# Designing a minibinder for a gp18 domain protein

How does a small protein hold on to a surface where acidic side chains sit among oily ones? Charged groups need partners to replace the water they give up, hydrophobic groups favor being covered, and exposed backbone needs hydrogen bonds. That is the problem posed by a site of strands and loops on our target, a cyanophage baseplate Pam3 plug gp18 domain-containing protein from Bacillales.

The target sequence is: MGRVIEIKKNMIPYRFEIVLCSELFSFLVDYNAVSDSFSVDLYKDQELIVSGEQLVYGSPLFADFSDTRLPSVDLIPCDEANNETVVTWSNLSESVFLFVVEKDGAL

The starting 90-residue minibinder is: GEEFEEEVRKAKEKVKRAIEENPNPDSFKVVFKFPKSTDVREMFRRLKEEVKQDREINELLEKLRLRKRLILDLENNAIKVEFKKIRRRR

Predicted structure:
Amino acid sequence: MGRVIEIKKNMIPYRFEIVLCSELFSFLVDYNAVSDSFSVDLYKDQELIVSGEQLVYGSPLFADFSDTRLPSVDLIPCDEANNETVVTWSNLSESVFLFVVEKDGAL
Amino acid sequence: GEEFEEEVRKAKEKVKRAIEENPNPDSFKVVFKFPKSTDVREMFRRLKEEVKQDREINELLEKLRLRKRLILDLENNAIKVEFKKIRRRR
């Protein structure tokens, strides 16, 4: 069972701090009811680095760019049962969770 | 200041035009580089809010099934606005 970052849907929008690979990060979680989608803003050392990173099923957050300020792990919203294909209000924190995955797993 | 506010407005309009003028994007980006005299951190905050609140931009993103993210590049005194196609549920 992998590590999960809990998203408290009843508190959105909210900001929380978390330690990933011995580095402190802060996330601001938001929800867009029109598109039924979640997003996060990423802070490192109190500096906003990325805004509007959408939680996309099966896709690591912050993909497709390199920055030394990013967490050294993959953060992937998925369903362990592989029954879902999207992240929605109804399934986040029910069947779909935000998993912390080691990048060196590779292949 | 007045010049700062105008730069915010121009940046938002350029984002909107980039979305409108990309007829079939899988992904694309708009990069804004600013002189060092510009408070890029504040520009980033303002552009984020302006794009989030712009009805026309959001309607275009929904129609085209695009998601967006904004990245602050302090090393280059720049802001990147990136768009990617959302995978269709159906």
């Amino acid at each position: 069972m992998g590590r999960v970052i809990e998203i408290k849907k009843n508190m959105i929008p909210y900001r929380f701090e978390i330690v990933l690979c011995s580095e402190l990060f802060s996330f601001l979680v938001d929800y867009n009811a029109v598109s039924d989608s979640f997003s996060v803003d990423l802070y490192k050392d109190q500096e906003l680095i990325v805004s509007g990173e959408q939680l996309v099923y099966g896709s690591p957050l912050f993909a497709d760019f390199s920055d030394t300020r990013l967490p050294s792990v993959d953060l992937i919203p998925c369903d362990e049962a592989n029954n879902e294909t999207v992240v929605t209000w109804s399934n986040l924190s029910e069947s779909v969770f935000l998993f912390v995955v080691e990048k060196d797993g590779a292949l | 200041g007045e010049e700062f506010e105008e730069e915010v407005r121009k940046a938002k309009e350029k984002v909107k035009r980039a979305i409108e003028e990309n007829p079939n994007p899988d992904s694309f980006k708009v990069v804004f580089k600013f002189p060092k005299s510009t408070d890029v951190r504040e520009m980033f905050r303002r552009l984020k809010e302006e794009v989030k609140q712009d009805r026309e931009i959001n309607e275009l993103l929904e129609k085209l099934r695009l998601r967006k993210r904004l990245i602050l590049d302090l090393e280059n005194n720049a802001i990147k606005v990136e768009f990617k196609k959302i995978r269709r549920r159906r």

Every structure and every effect of a swap is computed rather than measured. Each mutant is made from the baseline, the best binder so far, and compared with it.

1. If the Lys84Ile and Arg87His mutant were built, would it beat the baseline? Probably not; they are predicted to be even. Strand 3 loses its salt bridge to target Asp64, and loop position 87 loses its hydrogen bond to the backbone of target Thr85. Binder Arg69 picks up Asp64, which may compensate. The baseline stays.

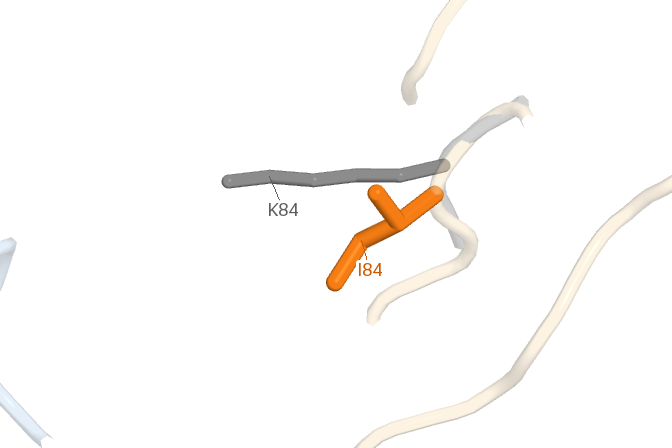
Lys84Ile is shown with the old side chain gray and the new one orange; target residues, blue in these close-ups, are too distant to appear here. Each close-up shows one of several predicted models, with close polar atoms joined by dashes; the text counts only contacts that most of the models share.

2. Does binding survive Leu72Phe? Yes, it is predicted to be about the same, so the swap is not kept. This strand 2 residue still hydrogen bonds through its backbone to target Arg69 and the backbone of target Ile49. The ring adds contact with target Glu47 and Ile49, to no evident benefit.

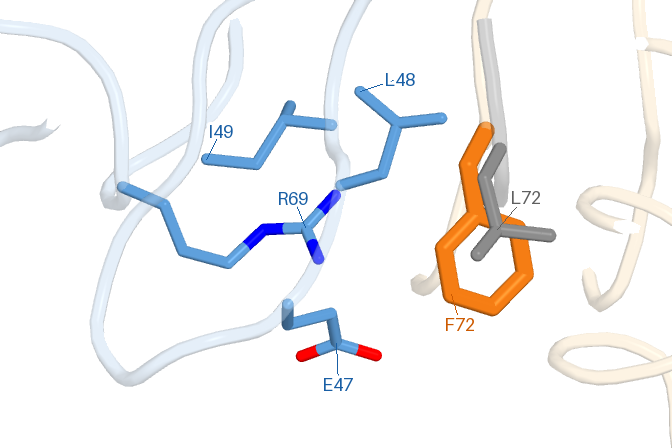
Leu72Phe is shown with target Glu47, Leu48, Ile49 and Arg69.

3. Would Ile71Ala strengthen the binder's grip? No, the predicted grip weakens. Ile71, on strand 2, rests against target Val50 and Phe65, and with alanine the binder cannot be placed reliably. A methyl group is probably too small to cover that oily patch.

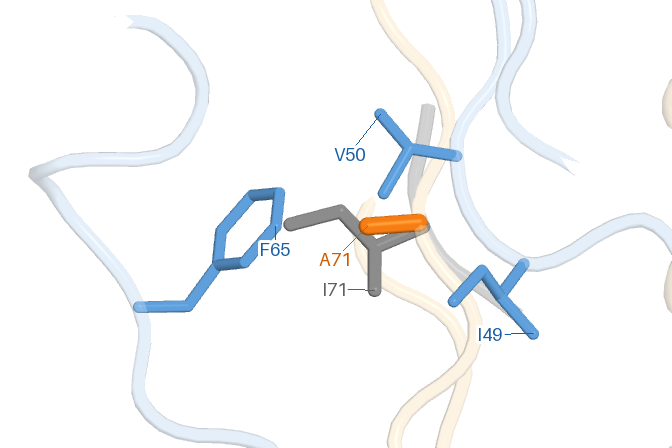
Ile71Ala is shown with target Ile49, Val50 and Phe65.

4. Is Leu72Ser worth making? Probably not; binding is predicted to fall sharply. Serine could in principle make the same backbone bond to target Ile49, yet no convincing complex emerges. Since phenylalanine is tolerated, a large hydrophobic side chain may be what holds this stretch of strand in position.

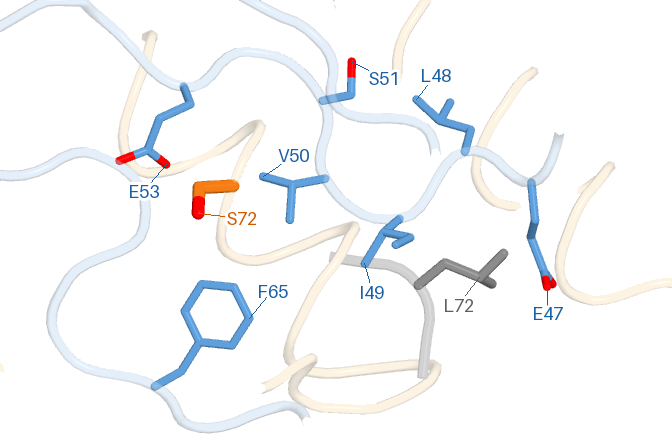
Leu72Ser is shown with target residues including Glu47, Ile49, Val50 and Phe65.

5. Would the binder do better or worse after Leu74Arg and Lys84Asn? Worse, by prediction. In the baseline, loop residue Leu74 touches target Glu47 and Lys84 pairs with target Asp64; the mutant's placement is uncertain. Mutant 1 tolerates losing Lys84, which casts suspicion on Arg74, but neither swap is tested alone.

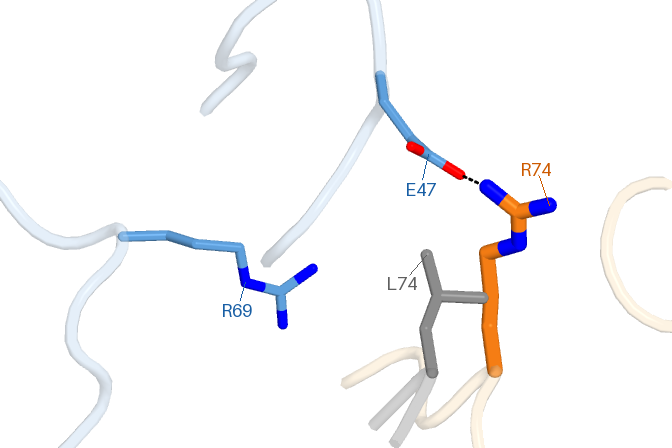
Leu74Arg is shown with target Glu47 and Arg69.

6. Assuming the Lys68Gln mutant were built, would it outdo the baseline? Most likely, yes: predicted binding improves. Both side chains only graze target Gly52 from strand 2, and although binder Leu72 gains contact with target Glu47, the contacts do not really explain the gain. Gln68 joins the baseline.

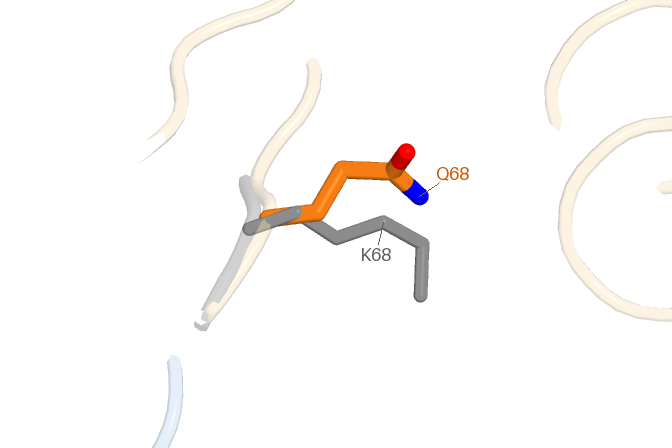
Lys68Gln is shown, with no target residue near enough to draw.

7. Does binding come through Leu70Arg intact? Yes, with little predicted change. Arginine keeps strand 2's backbone bond to target Ser51, adding a hydrogen bond and packing with the same residue. Other contacts appear too, including binder Asn58 with target Asn32, but they bring no clear advantage and Leu70 stays.

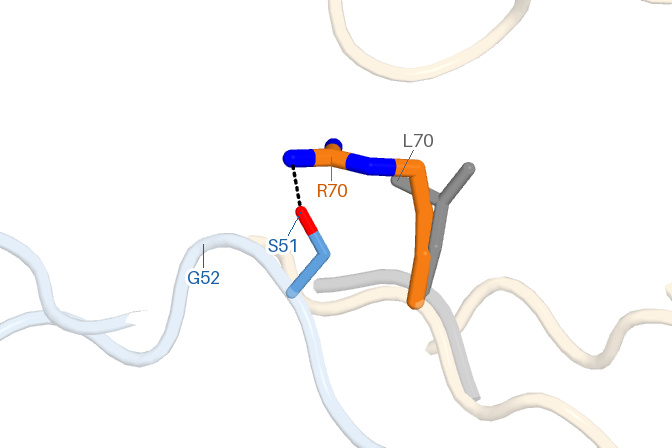
Leu70Arg is shown with target Ser51 and Gly52.

8. Would Leu72Glu tighten the hold on the target? No, the modelled hold is far weaker. Leucine lies against target Glu47 while its backbone pairs with target Ile49; the mutant has no dependable binding position. Glutamate removes hydrophobic bulk, as serine does, and its charge may also repel Glu47.

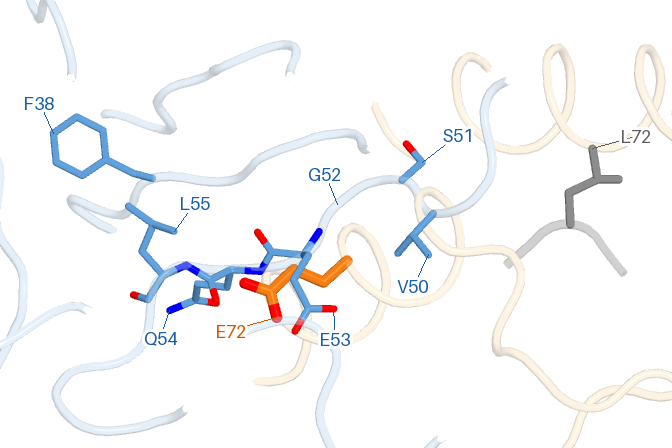
Leu72Glu is shown with target residues including Val50, Ser51, Gly52 and Glu53.

9. Is Lys48His with Arg89Lys worth a try? Probably not; a large drop in binding is predicted. Lys48, on helix 2, forms a salt bridge with target Asp41 and touches target Ser51, whereas loop residue Arg89 only brushes target Val86. The mutant's arrangement is unclear. Short, mostly neutral histidine seems the likelier cause, though the pair leaves that unproven.

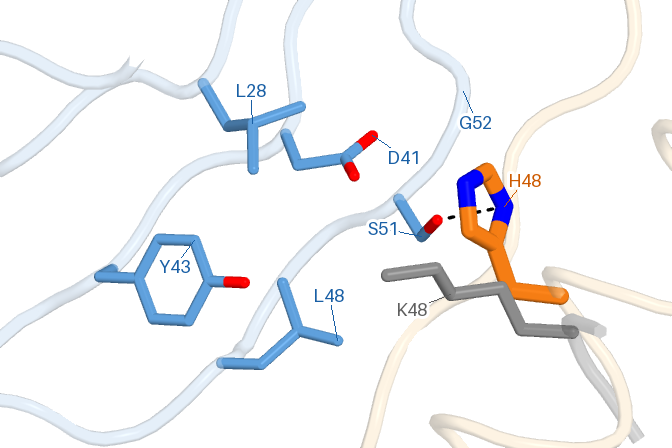
Lys48His is shown with target residues including Asp41, Tyr43, Leu48 and Ser51.

10. Would binding be better or worse after Arg69Ile? Much worse, according to the prediction. From strand 2, binder Arg69 lies against target Phe65, forms a salt bridge with target Glu53 and hydrogen bonds to the backbone of target Ala63. Isoleucine cannot make those polar links, which may be why no reliable complex is found.

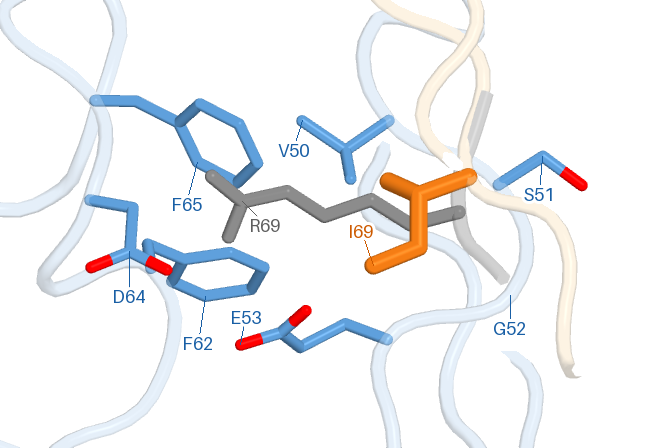
Arg69Ile is shown with target residues including Glu53, Phe62, Asp64 and Phe65.

11. If the Phe44His mutant were made, would it beat the baseline? Probably not; it is predicted to fall far short. Phe44, on helix 2, nestles against target Leu48 and Ile49. Histidine makes no lasting contact, and the binder sits differently, suggesting that a smaller, polar ring suits these oily neighbors poorly.

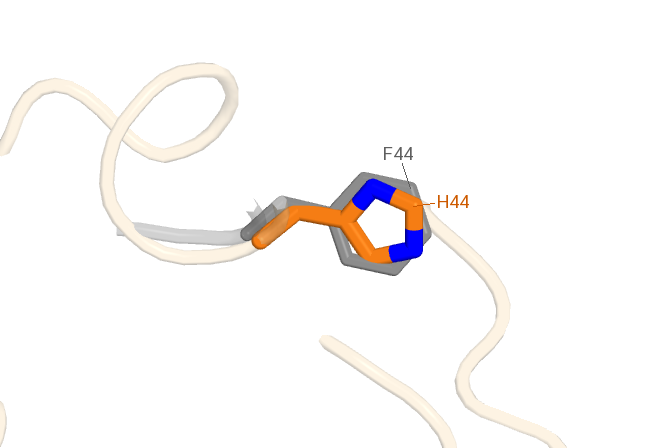
Phe44His is shown, with no target residue near enough to draw.

12. Does binding survive Arg41Lys and Leu72Val intact? No, it is predicted to weaken greatly. On helix 2, Lys41 touches target Glu47 but lacks arginine's salt bridge. Val72 keeps its backbone bonds while its packing shifts from target Glu47 to Ile49. The lost charge pair, the smaller side chain at 72, or both could be responsible.

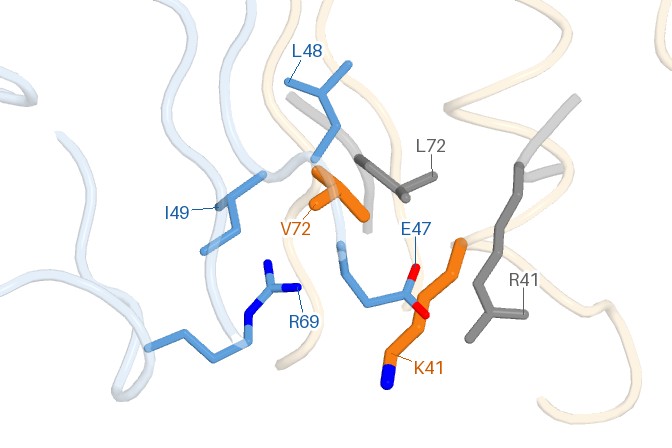
Leu72Val and Arg41Lys are shown with target Glu47, Leu48, Ile49 and Arg69.

13. Would Leu70Ala strengthen the grip? Yes, computed binding improves. The backbone bond to target Ser51 remains, while binder Phe44 gains contact with target Val50 and Ser51, and binder Lys48 gains a hydrogen bond to target Tyr43. Being smaller than leucine or arginine, alanine may let helix 2 settle closer. Ala70 is carried forward.

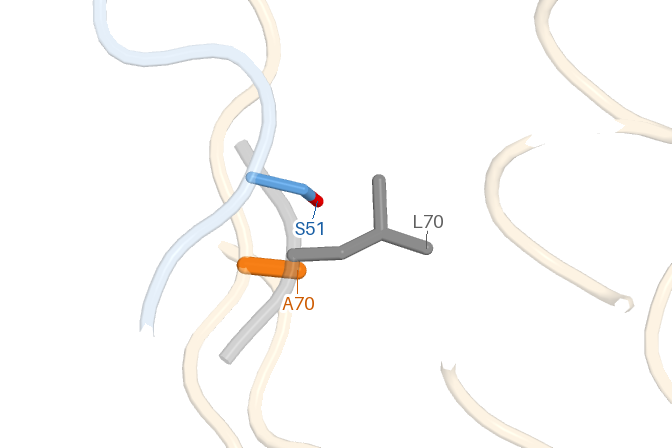
Leu70Ala is shown with target Ser51.

14. Is Arg87Pro worth it? Not for binding; no real change is expected. In this baseline, loop residue Arg87 has no persistent contact with the target, and neither does proline, so there seems little to gain or lose. Arg87 stays.

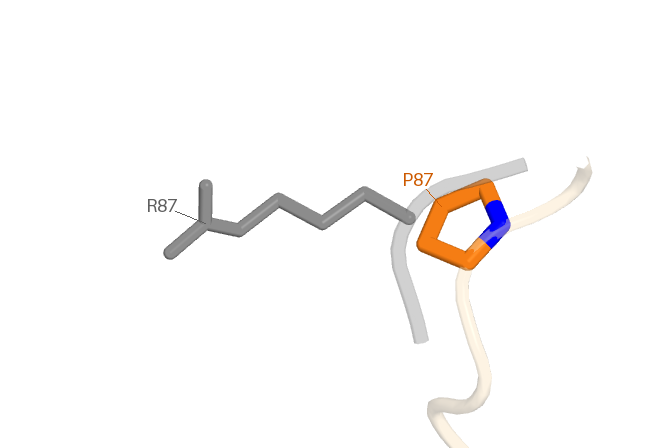
Arg87Pro is shown, with no target residue near enough to draw.

15. Would the binder fare better or worse with Arg67Leu? Neither; predicted binding is similar, and the swap is dropped. Arg67, on strand 2, leans on target Gln54 and Val56. Leucine keeps only Gln54, suggesting that the Val56 contact matters little.

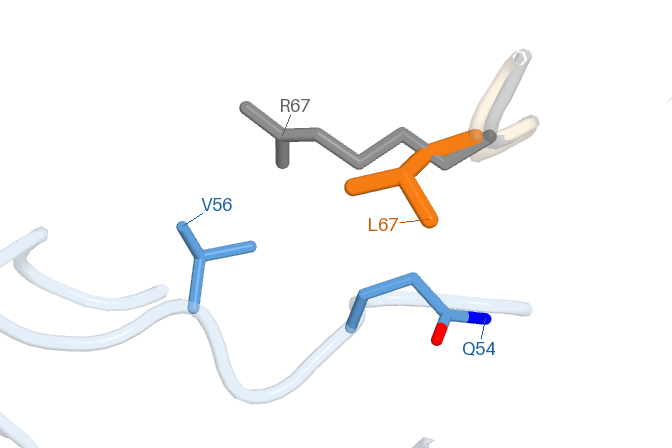
Arg67Leu is shown with target Gln54 and Val56.

16. Would a mutant built with Arg41Pro and Ile86Arg beat the baseline? Most likely, yes: stronger binding is predicted. Pro41 still touches target Glu47 but gives up the salt bridge. In the loop, Ile86 skims target Gln54, and Arg86 skims target Ser35 as well. These contacts do not explain the gain, and neither swap can claim it alone. Both enter the baseline.

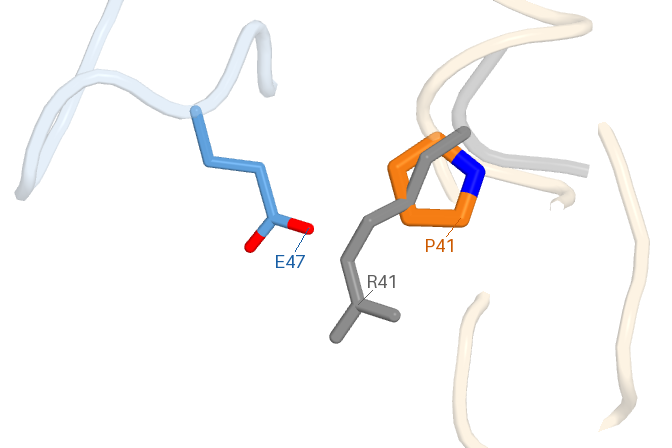
Arg41Pro is shown with target Glu47.

17. Does binding withstand Phe44His together with Ile71Leu? No, the prediction is far weaker. In the baseline, Phe44 spans target Leu48 through Ser51, and Ile71 meets target Val50, Phe65 and Asp67. The mutant cannot be positioned with confidence. Phe44His is already damaging alone, so the effect of Leu71 remains unknown.

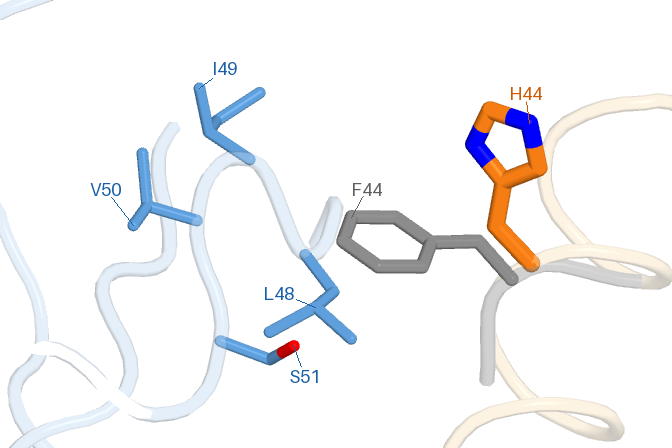
Phe44His is shown with target Leu48, Ile49, Val50 and Ser51.

18. Would Phe44His with Arg55Lys firm up the grip? No, it is expected to loosen greatly. Histidine only brushes target Leu48 and Ser51, and binder Lys48 loses its links to target Asp41 and Tyr43. Position 55, on helix 3, has no regular target contact either way, so the loss of phenylalanine is again the likely cause.

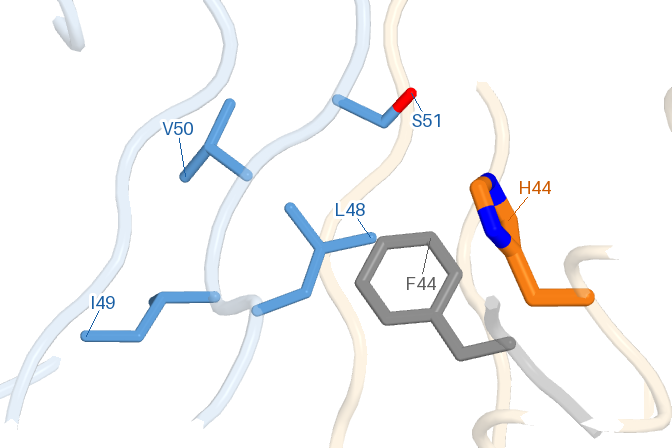
Phe44His is shown alongside target Leu48, Ile49, Val50 and Ser51.

The best design overall is mutant 16, which carries Arg41Pro, Lys68Gln, Leu70Ala and Ile86Arg and is predicted to bind far better than the start, with a confidently modelled interface.

Its sequence is: GEEFEEEVRKAKEKVKRAIEENPNPDSFKVVFKFPKSTDVPEMFRRLKEEVKQDREINELLEKLRLRQRAILDLENNAIKVEFKKRRRRR

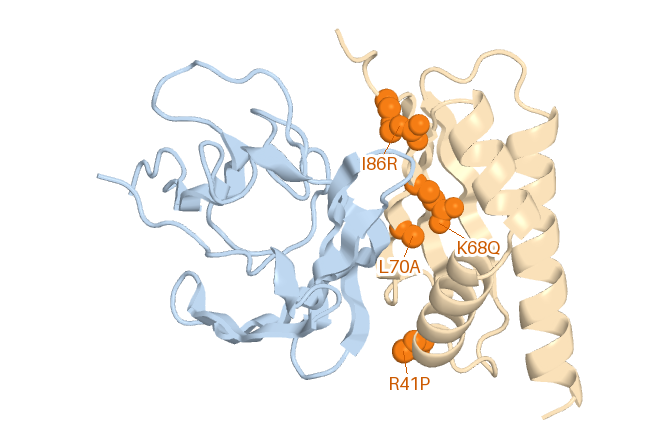
The final complex is shown with the target pale blue, the binder pale orange and the side chains that differ from the start as orange spheres.

So what does this target want? The predictions favor a binder strand that pairs backbone to backbone with the target's, joining binder positions 70 and 72 to target Ser51 and Ile49. Along it they favor a small alanine at 70, isoleucine at 71 to cover target Val50 and Phe65, and a large hydrophobic residue, leucine or phenylalanine, at 72. Arginine at 69 suits the combination of acidic Glu53 and aromatic Phe65 on the target.

On helix 2, the predictions favor phenylalanine at 44 over target Leu48 and Ile49, and probably lysine at 48 to reach target Asp41 and Tyr43. Binder Lys52 pairs with target Asp30, though its importance is untested. Gln68 and the Pro41 and Arg86 pair are also favored in the binder, for unclear reasons, while positions 67, 84 and 87 tolerate some change.

The binder changes to avoid, by these predictions, are polar residues at 44 or 72, shrinking 71 to alanine, and trading the arginine at 69 for a purely oily side chain.